The target is an amidohydrolase-related domain-containing protein from Streptomyces, possibly a single domain of it.

Target sequence: MPNTTRVLLSGGPDWISIPAVWEVRSLEMDPKVKILCGNAYEHFEFSGSYSMHNGHRLPVYHWCRRTYVAE

Starting nanobody, numbered sequentially along the chain: QVQLVQSGGGLVQAGGSLRLSCAASVRNVTINLMGWYRQAPGKQRELVADIFSDGDTNYADSGKGRFTISRDNAKNTVYLQMNRLKPEDTAVYYCHAAFFDGVPQLAWGQGTQVTVSS

All structures and effects on binding here are computed predictions, not measurements.

The first variant makes two substitutions in the binder's CDR3 loop, P104N and Q105H. In the starting design, P104 shares a backbone hydrogen bond with target L36, and Q105 rests against the same residue. Due to this pair, the predicted interaction is greatly reinforced. N104 keeps the backbone bond, lies against target W22 and I35, and hydrogen-bonds to W22 and the K34 backbone, while H105 only grazes the target. The new bonds suggest that N104 drives the gain, though this variant cannot separate the two substitutions. Both are carried forward into the parent, the best design so far, on which each new variant is built.

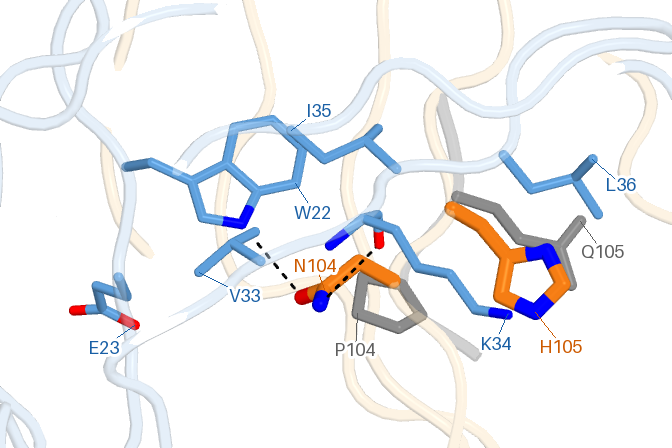
P104N and Q105H near target W22, K34, I35 and L36, with old side chains gray, new ones orange and target residues blue. In every panel, a dashed line is a polar contact in that particular model; the text counts only contacts that most of the models share.

L106M changes a CDR3 leucine that sits among target I18, P19, W22 and C37 and shares a backbone hydrogen bond with L36. The predicted verdict is a greatly impaired binder. Methionine keeps all these partners, so the contacts do not explain the loss. Perhaps its flexible, unbranched chain fits this hydrophobic patch less snugly.

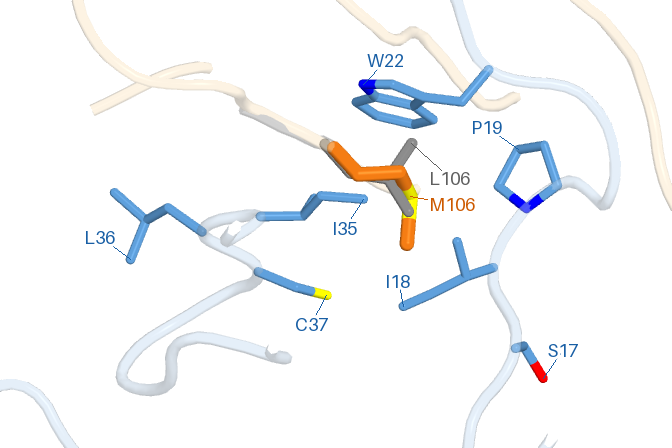
L106M beside target I18, P19, W22 and C37.

The next variant pairs L106M, at that same patch, with D101A, at a CDR3 position lacking any stable target contact. With both, predicted binding weakens sharply. A101 makes no lasting contact either, M106 no longer touches target W22, and binder N104 loses its hydrogen bond to W22. Since L106M alone causes a large loss, we learn little about D101A.

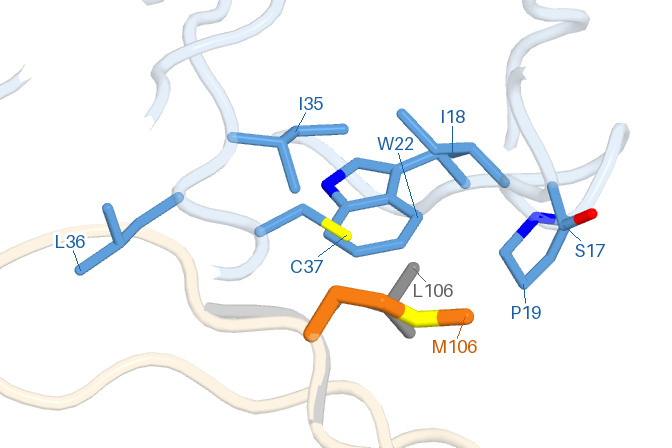
L106M in the double variant, near target I18, P19, W22 and C37.

F99V shrinks a CDR3 phenylalanine that has no consistent partner on the target. The modelled interface is likely far worse than the parent's. V99 has no partner either, but binder N104 loses its hold on target W22 and binder Q44 leaves target D14, while binder N32, L33 and S53 add contacts with target E23. F99 may support the shape of the loop, which would let it matter without touching the target.

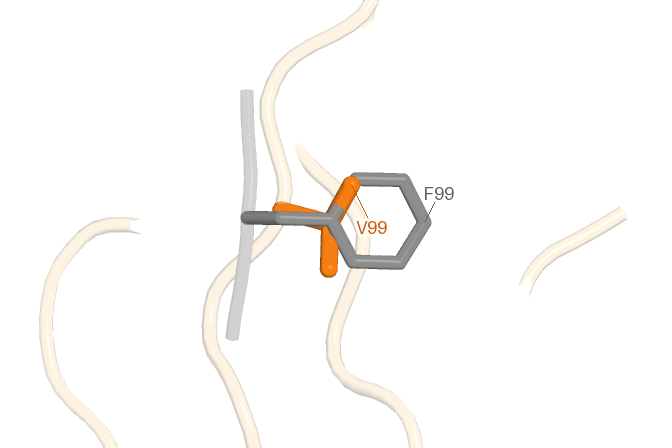
F99V, with no target residue close enough to be drawn.

N28T and N104P come together. N28, in CDR1, has no stable target contact, whereas N104 engages target W22, K34, I35 and L36. Carrying both, the nanobody is predicted to be a much weaker binder than the parent. Proline retains only the backbone bond to L36, and binder L106 loses contact with W22. This fits the idea that N104 supplies the earlier gain, because proline cannot donate hydrogen bonds, although N28T may share the blame.

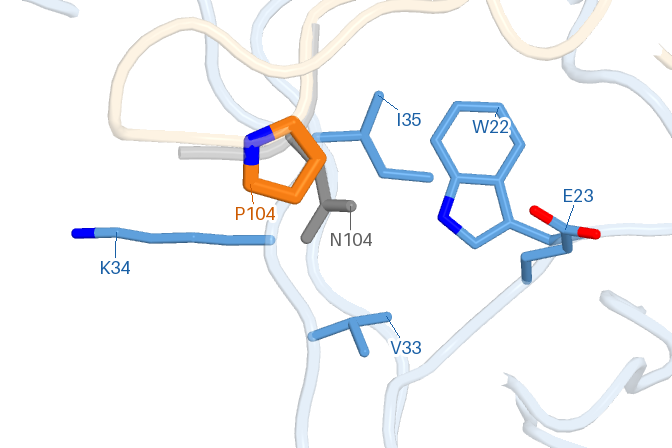
N104P near target W22, K34 and I35.

G102Y puts an aromatic ring on a CDR3 glycine that makes no lasting contact with the target. As a result, predicted affinity is lost. Y102 finds no steady partner, while binder V103 gains contacts with target L36 and Y41 and binder Q44 leaves target D14. Glycine permits backbone angles that other residues resist, so tyrosine may strain the loop.

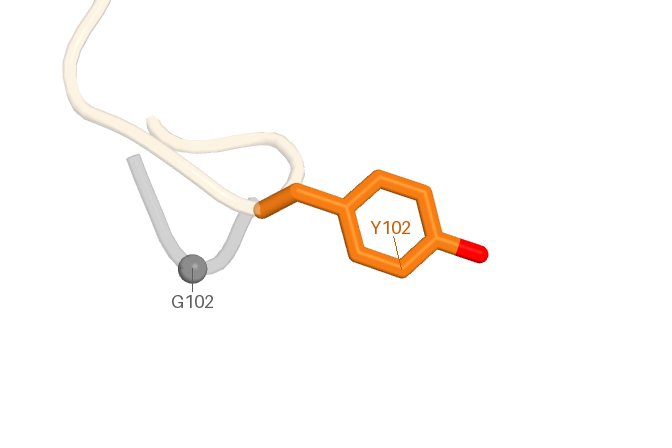
G102Y, with no target residue near enough to show.

L106N places an amide where leucine meets target I18, P19, W22 and C37. Due to this substitution, the predicted interaction is severely undermined. The binder cannot be placed reliably on the target, so there are no new contacts to read. Asparagine is roughly leucine's shape, which points to polarity as the problem: burying an amide without hydrogen-bond partners is costly.

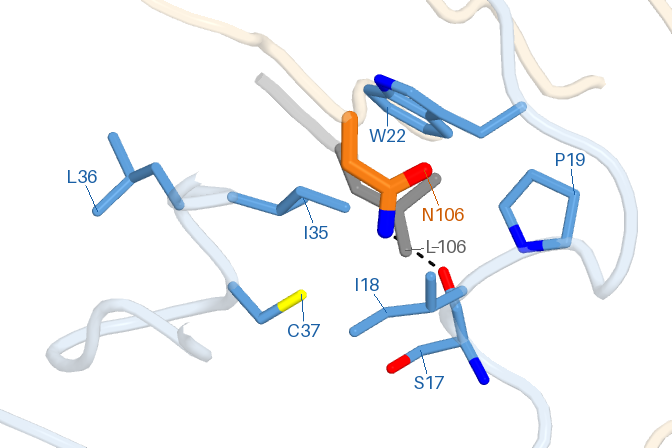
L106N with target I18, P19, W22 and C37.

H105Y replaces the CDR3 histidine that only brushes target W22, I35 and L36. The computed verdict is an impaired binder. Tyrosine settles against target L36, so the contacts alone do not account for the decline. Closer contact need not mean a better design.

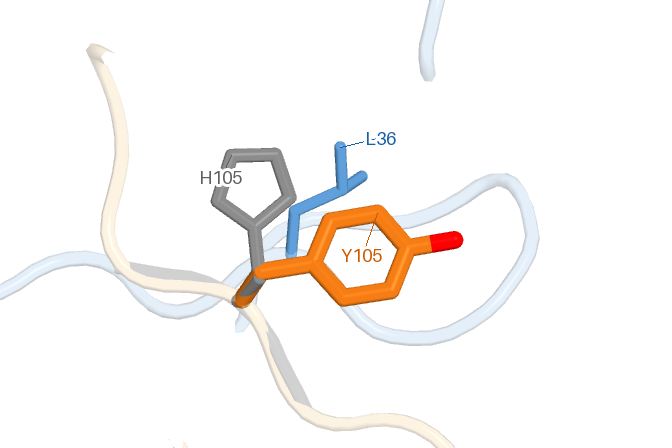
H105Y beside target L36.

L106V shortens the side chain lying among target I18, P19, W22 and C37. With valine, predicted binding weakens greatly. V106 keeps the backbone bond to target L36 but trades C37 for I35, and binder N104 loses its hydrogen bond to target W22. One carbon smaller than leucine, valine probably underfills the site, despite being hydrophobic.

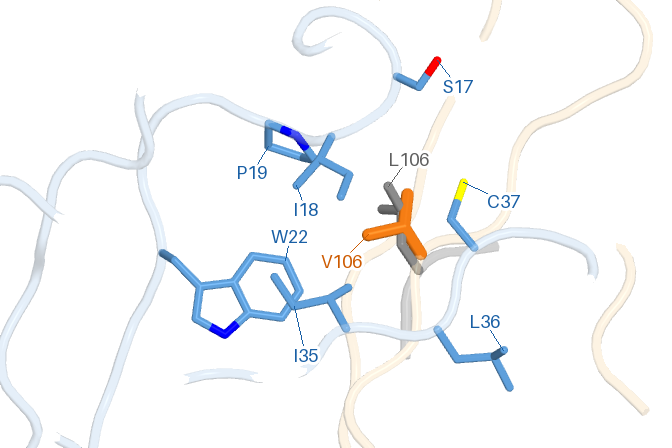
L106V among target I18, P19, W22, I35 and C37.

N104Y enlarges the CDR3 residue that touches target W22 and I35 and hydrogen-bonds to W22 and the backbones of K34 and L36. The modelled interface is likely better than the parent's. Y104 gives up the bonds to W22 and K34 but keeps the one to L36, and it spreads across target M1, W22, V24, D30, V33 and I35. It also hydrogen-bonds to target D30 and the R25 backbone, while binder F100 gains contact with target M1. The ring plausibly covers nonpolar surface beyond asparagine's reach and delivers a hydroxyl to polar partners at its edge. This variant becomes the parent.

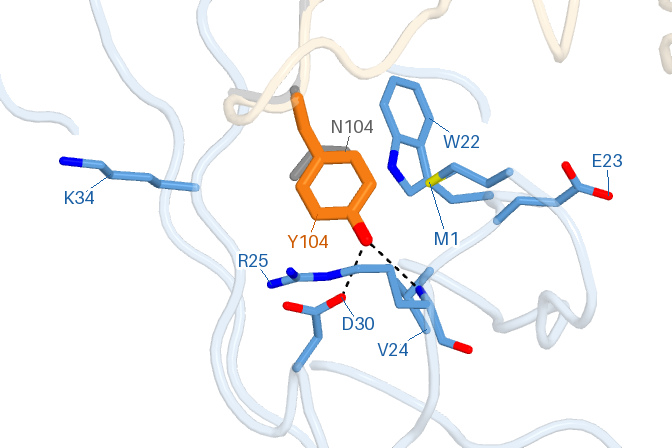
N104Y near target M1, W22, V24, R25 and D30.

A98Y swaps a small CDR3 alanine, which rests on target W22, for tyrosine. Carrying it, the nanobody is expected to bind far more weakly than the parent. Y98 still touches W22 and gains no other partner. The contacts leave the loss unexplained, but a space suited to a methyl group may be too tight for a ring.

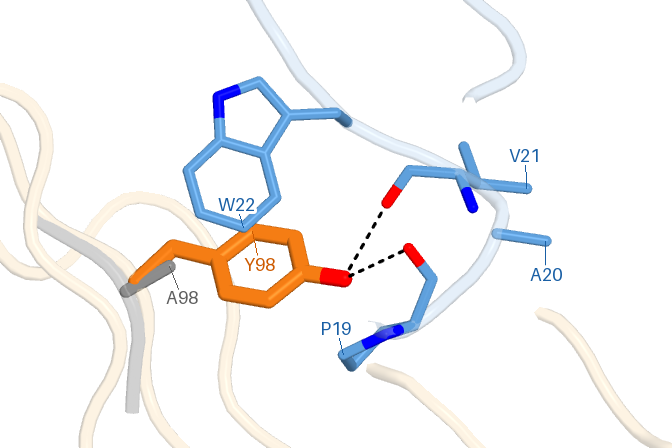
A98Y beside target P19, A20, V21 and W22.

H105F puts phenylalanine where histidine skims target W22, I35 and L36. As a result, computed affinity drops. F105 leans on L36, as tyrosine does at this position. Elsewhere, binder L33 shifts from target P19 to W22, and binder N32 and S53 add contacts with target E23. Since both replacements fare worse, the larger, less polar ring is a likelier cause than tyrosine's hydroxyl.

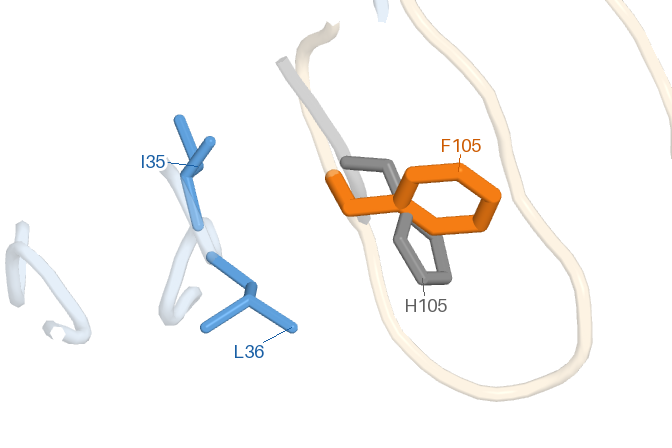
H105F next to target I35 and L36.

N58S and L106F change two loops at once. N58, in CDR2, hydrogen-bonds to target N54, and L106 occupies its hydrophobic patch while bonding to the target L36 backbone. Due to the pair, the predicted interaction is undermined. S58 scarcely reaches N54. F106 adds target S17 and I35 to leucine's neighbors but loses the backbone bond, and binder F100 leaves target M1. The bulky ring may push the backbones apart, although either substitution could be responsible for the decline.

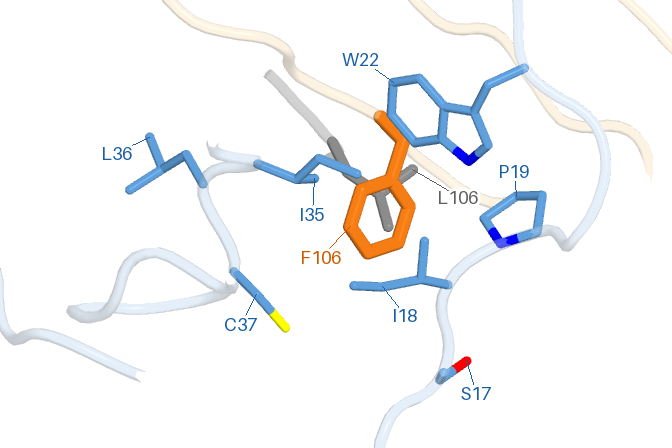
L106F among target S17, I18, P19, W22, I35, L36 and C37.

F52L alters a CDR2 phenylalanine that lies across target R6, V21 and E23. The predicted verdict is an impaired binder. Leucine still meets R6 and E23 but no longer reaches V21. The broad, flat ring probably covers these strand residues better than a smaller, branched chain can.

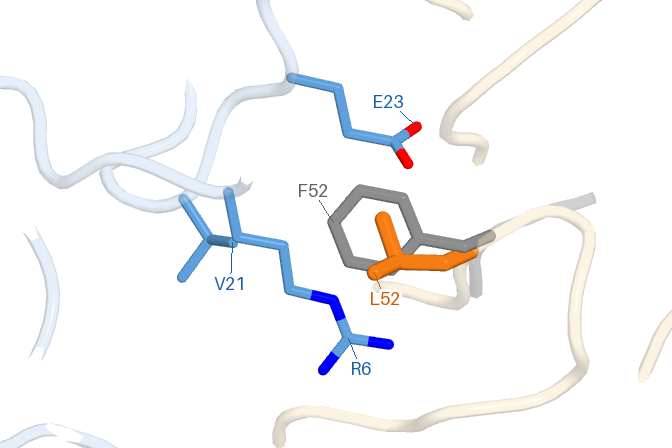
F52L facing target R6, V21 and E23.

Y104P and L106E replace the tyrosine that reaches from target W22 to D30 and the leucine that touches I18, P19, W22 and C37. With both, predicted binding weakens drastically. No trustworthy bound arrangement emerges, so any explanation rests on chemistry. Proline lacks tyrosine's reach and hydroxyl, and glutamate brings a charge to a nonpolar site. Their separate shares are unknown.

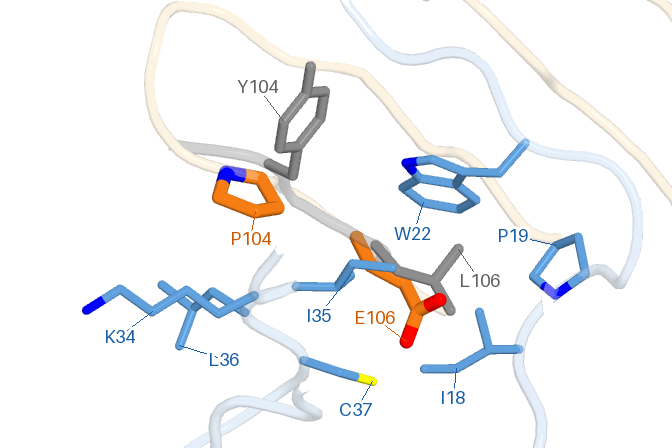
Y104P and L106E laid onto the parent's pose, near target I18, P19, W22, I35 and C37.

L106I moves the branch point of the side chain that contacts target I18, P19, W22 and C37. The modelled interface is likely about equal to the parent's. Isoleucine exchanges target I18 for I35 and keeps the other contacts, including the backbone bond to L36. Set beside valine and methionine, this suggests that the site favors a branched chain of leucine's volume. The parent keeps L106.

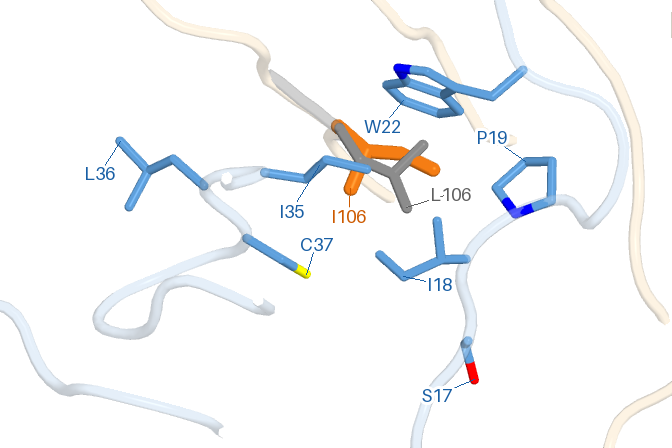
L106I among target I18, P19, W22, I35 and C37.

Y104M replaces the ring that spans target M1, W22, V24, V33 and I35 and hydrogen-bonds to D30 and the R25 backbone. Carrying methionine, the nanobody is predicted to bind more weakly than the parent. M104 preserves most of the packing and the backbone bond to target L36, but loses M1 and the bonds to D30 and R25. Binder F100 also parts from target M1 and R25. Hydrophobic bulk therefore seems to supply only part of tyrosine's benefit.

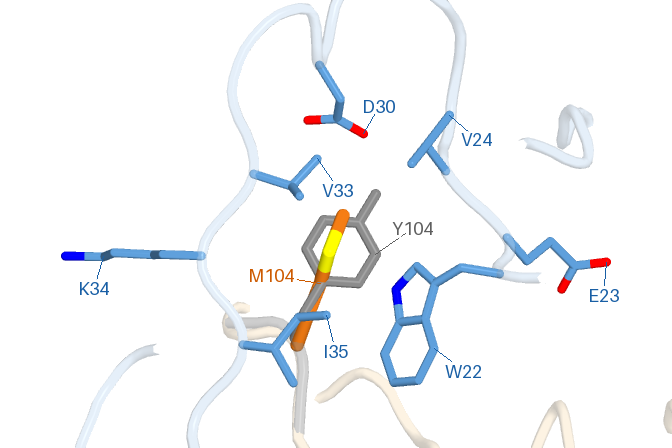
Y104M near target W22, V24, D30, V33 and I35.

The best design overall is the N104Y variant, which differs from the start by P104Y and Q105H. It is predicted to bind far better than the starting nanobody, and its interface is modelled with confidence.

Final sequence: QVQLVQSGGGLVQAGGSLRLSCAASVRNVTINLMGWYRQAPGKQRELVADIFSDGDTNYADSGKGRFTISRDNAKNTVYLQMNRLKPEDTAVYYCHAAFFDGVYHLAWGQGTQVTVSS

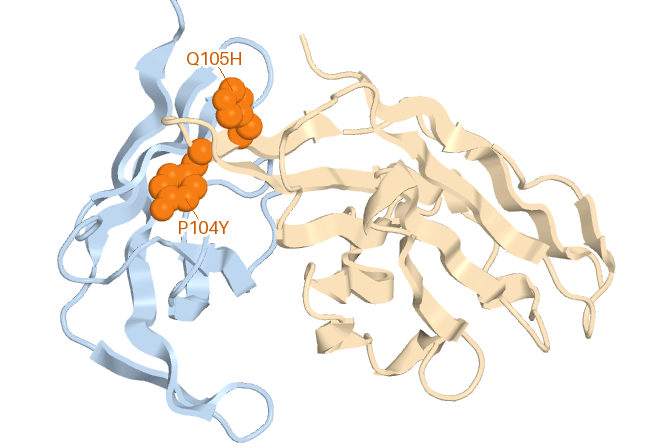
The final complex, with the target pale blue, the binder pale orange and the side chains that differ from the start as orange spheres.

The predictions favor a binder whose CDR3 hydrogen-bonds to the backbone of target L36 through positions 104 and 106 while covering the surface around target W22. Tyrosine is the best residue tried at 104, combining broad packing with hydrogen bonds to target D30 and R25. Position 106 favors leucine or isoleucine. In CDR2, phenylalanine is preferred to leucine at 52, where it covers target R6, V21 and E23. Binder D54 and D56 form salt bridges with target R6, and binder N32 hydrogen-bonds to target E23, though no variant tests these positions.

The predictions also favor keeping binder A98 small, retaining histidine over larger rings at 105, and preserving F99 and G102, which may shape the loop. They argue against proline at 104 and against a shorter, unbranched or polar side chain at 106. A charge or an aromatic ring at 106 also looks unfavorable, though each is seen only alongside another substitution.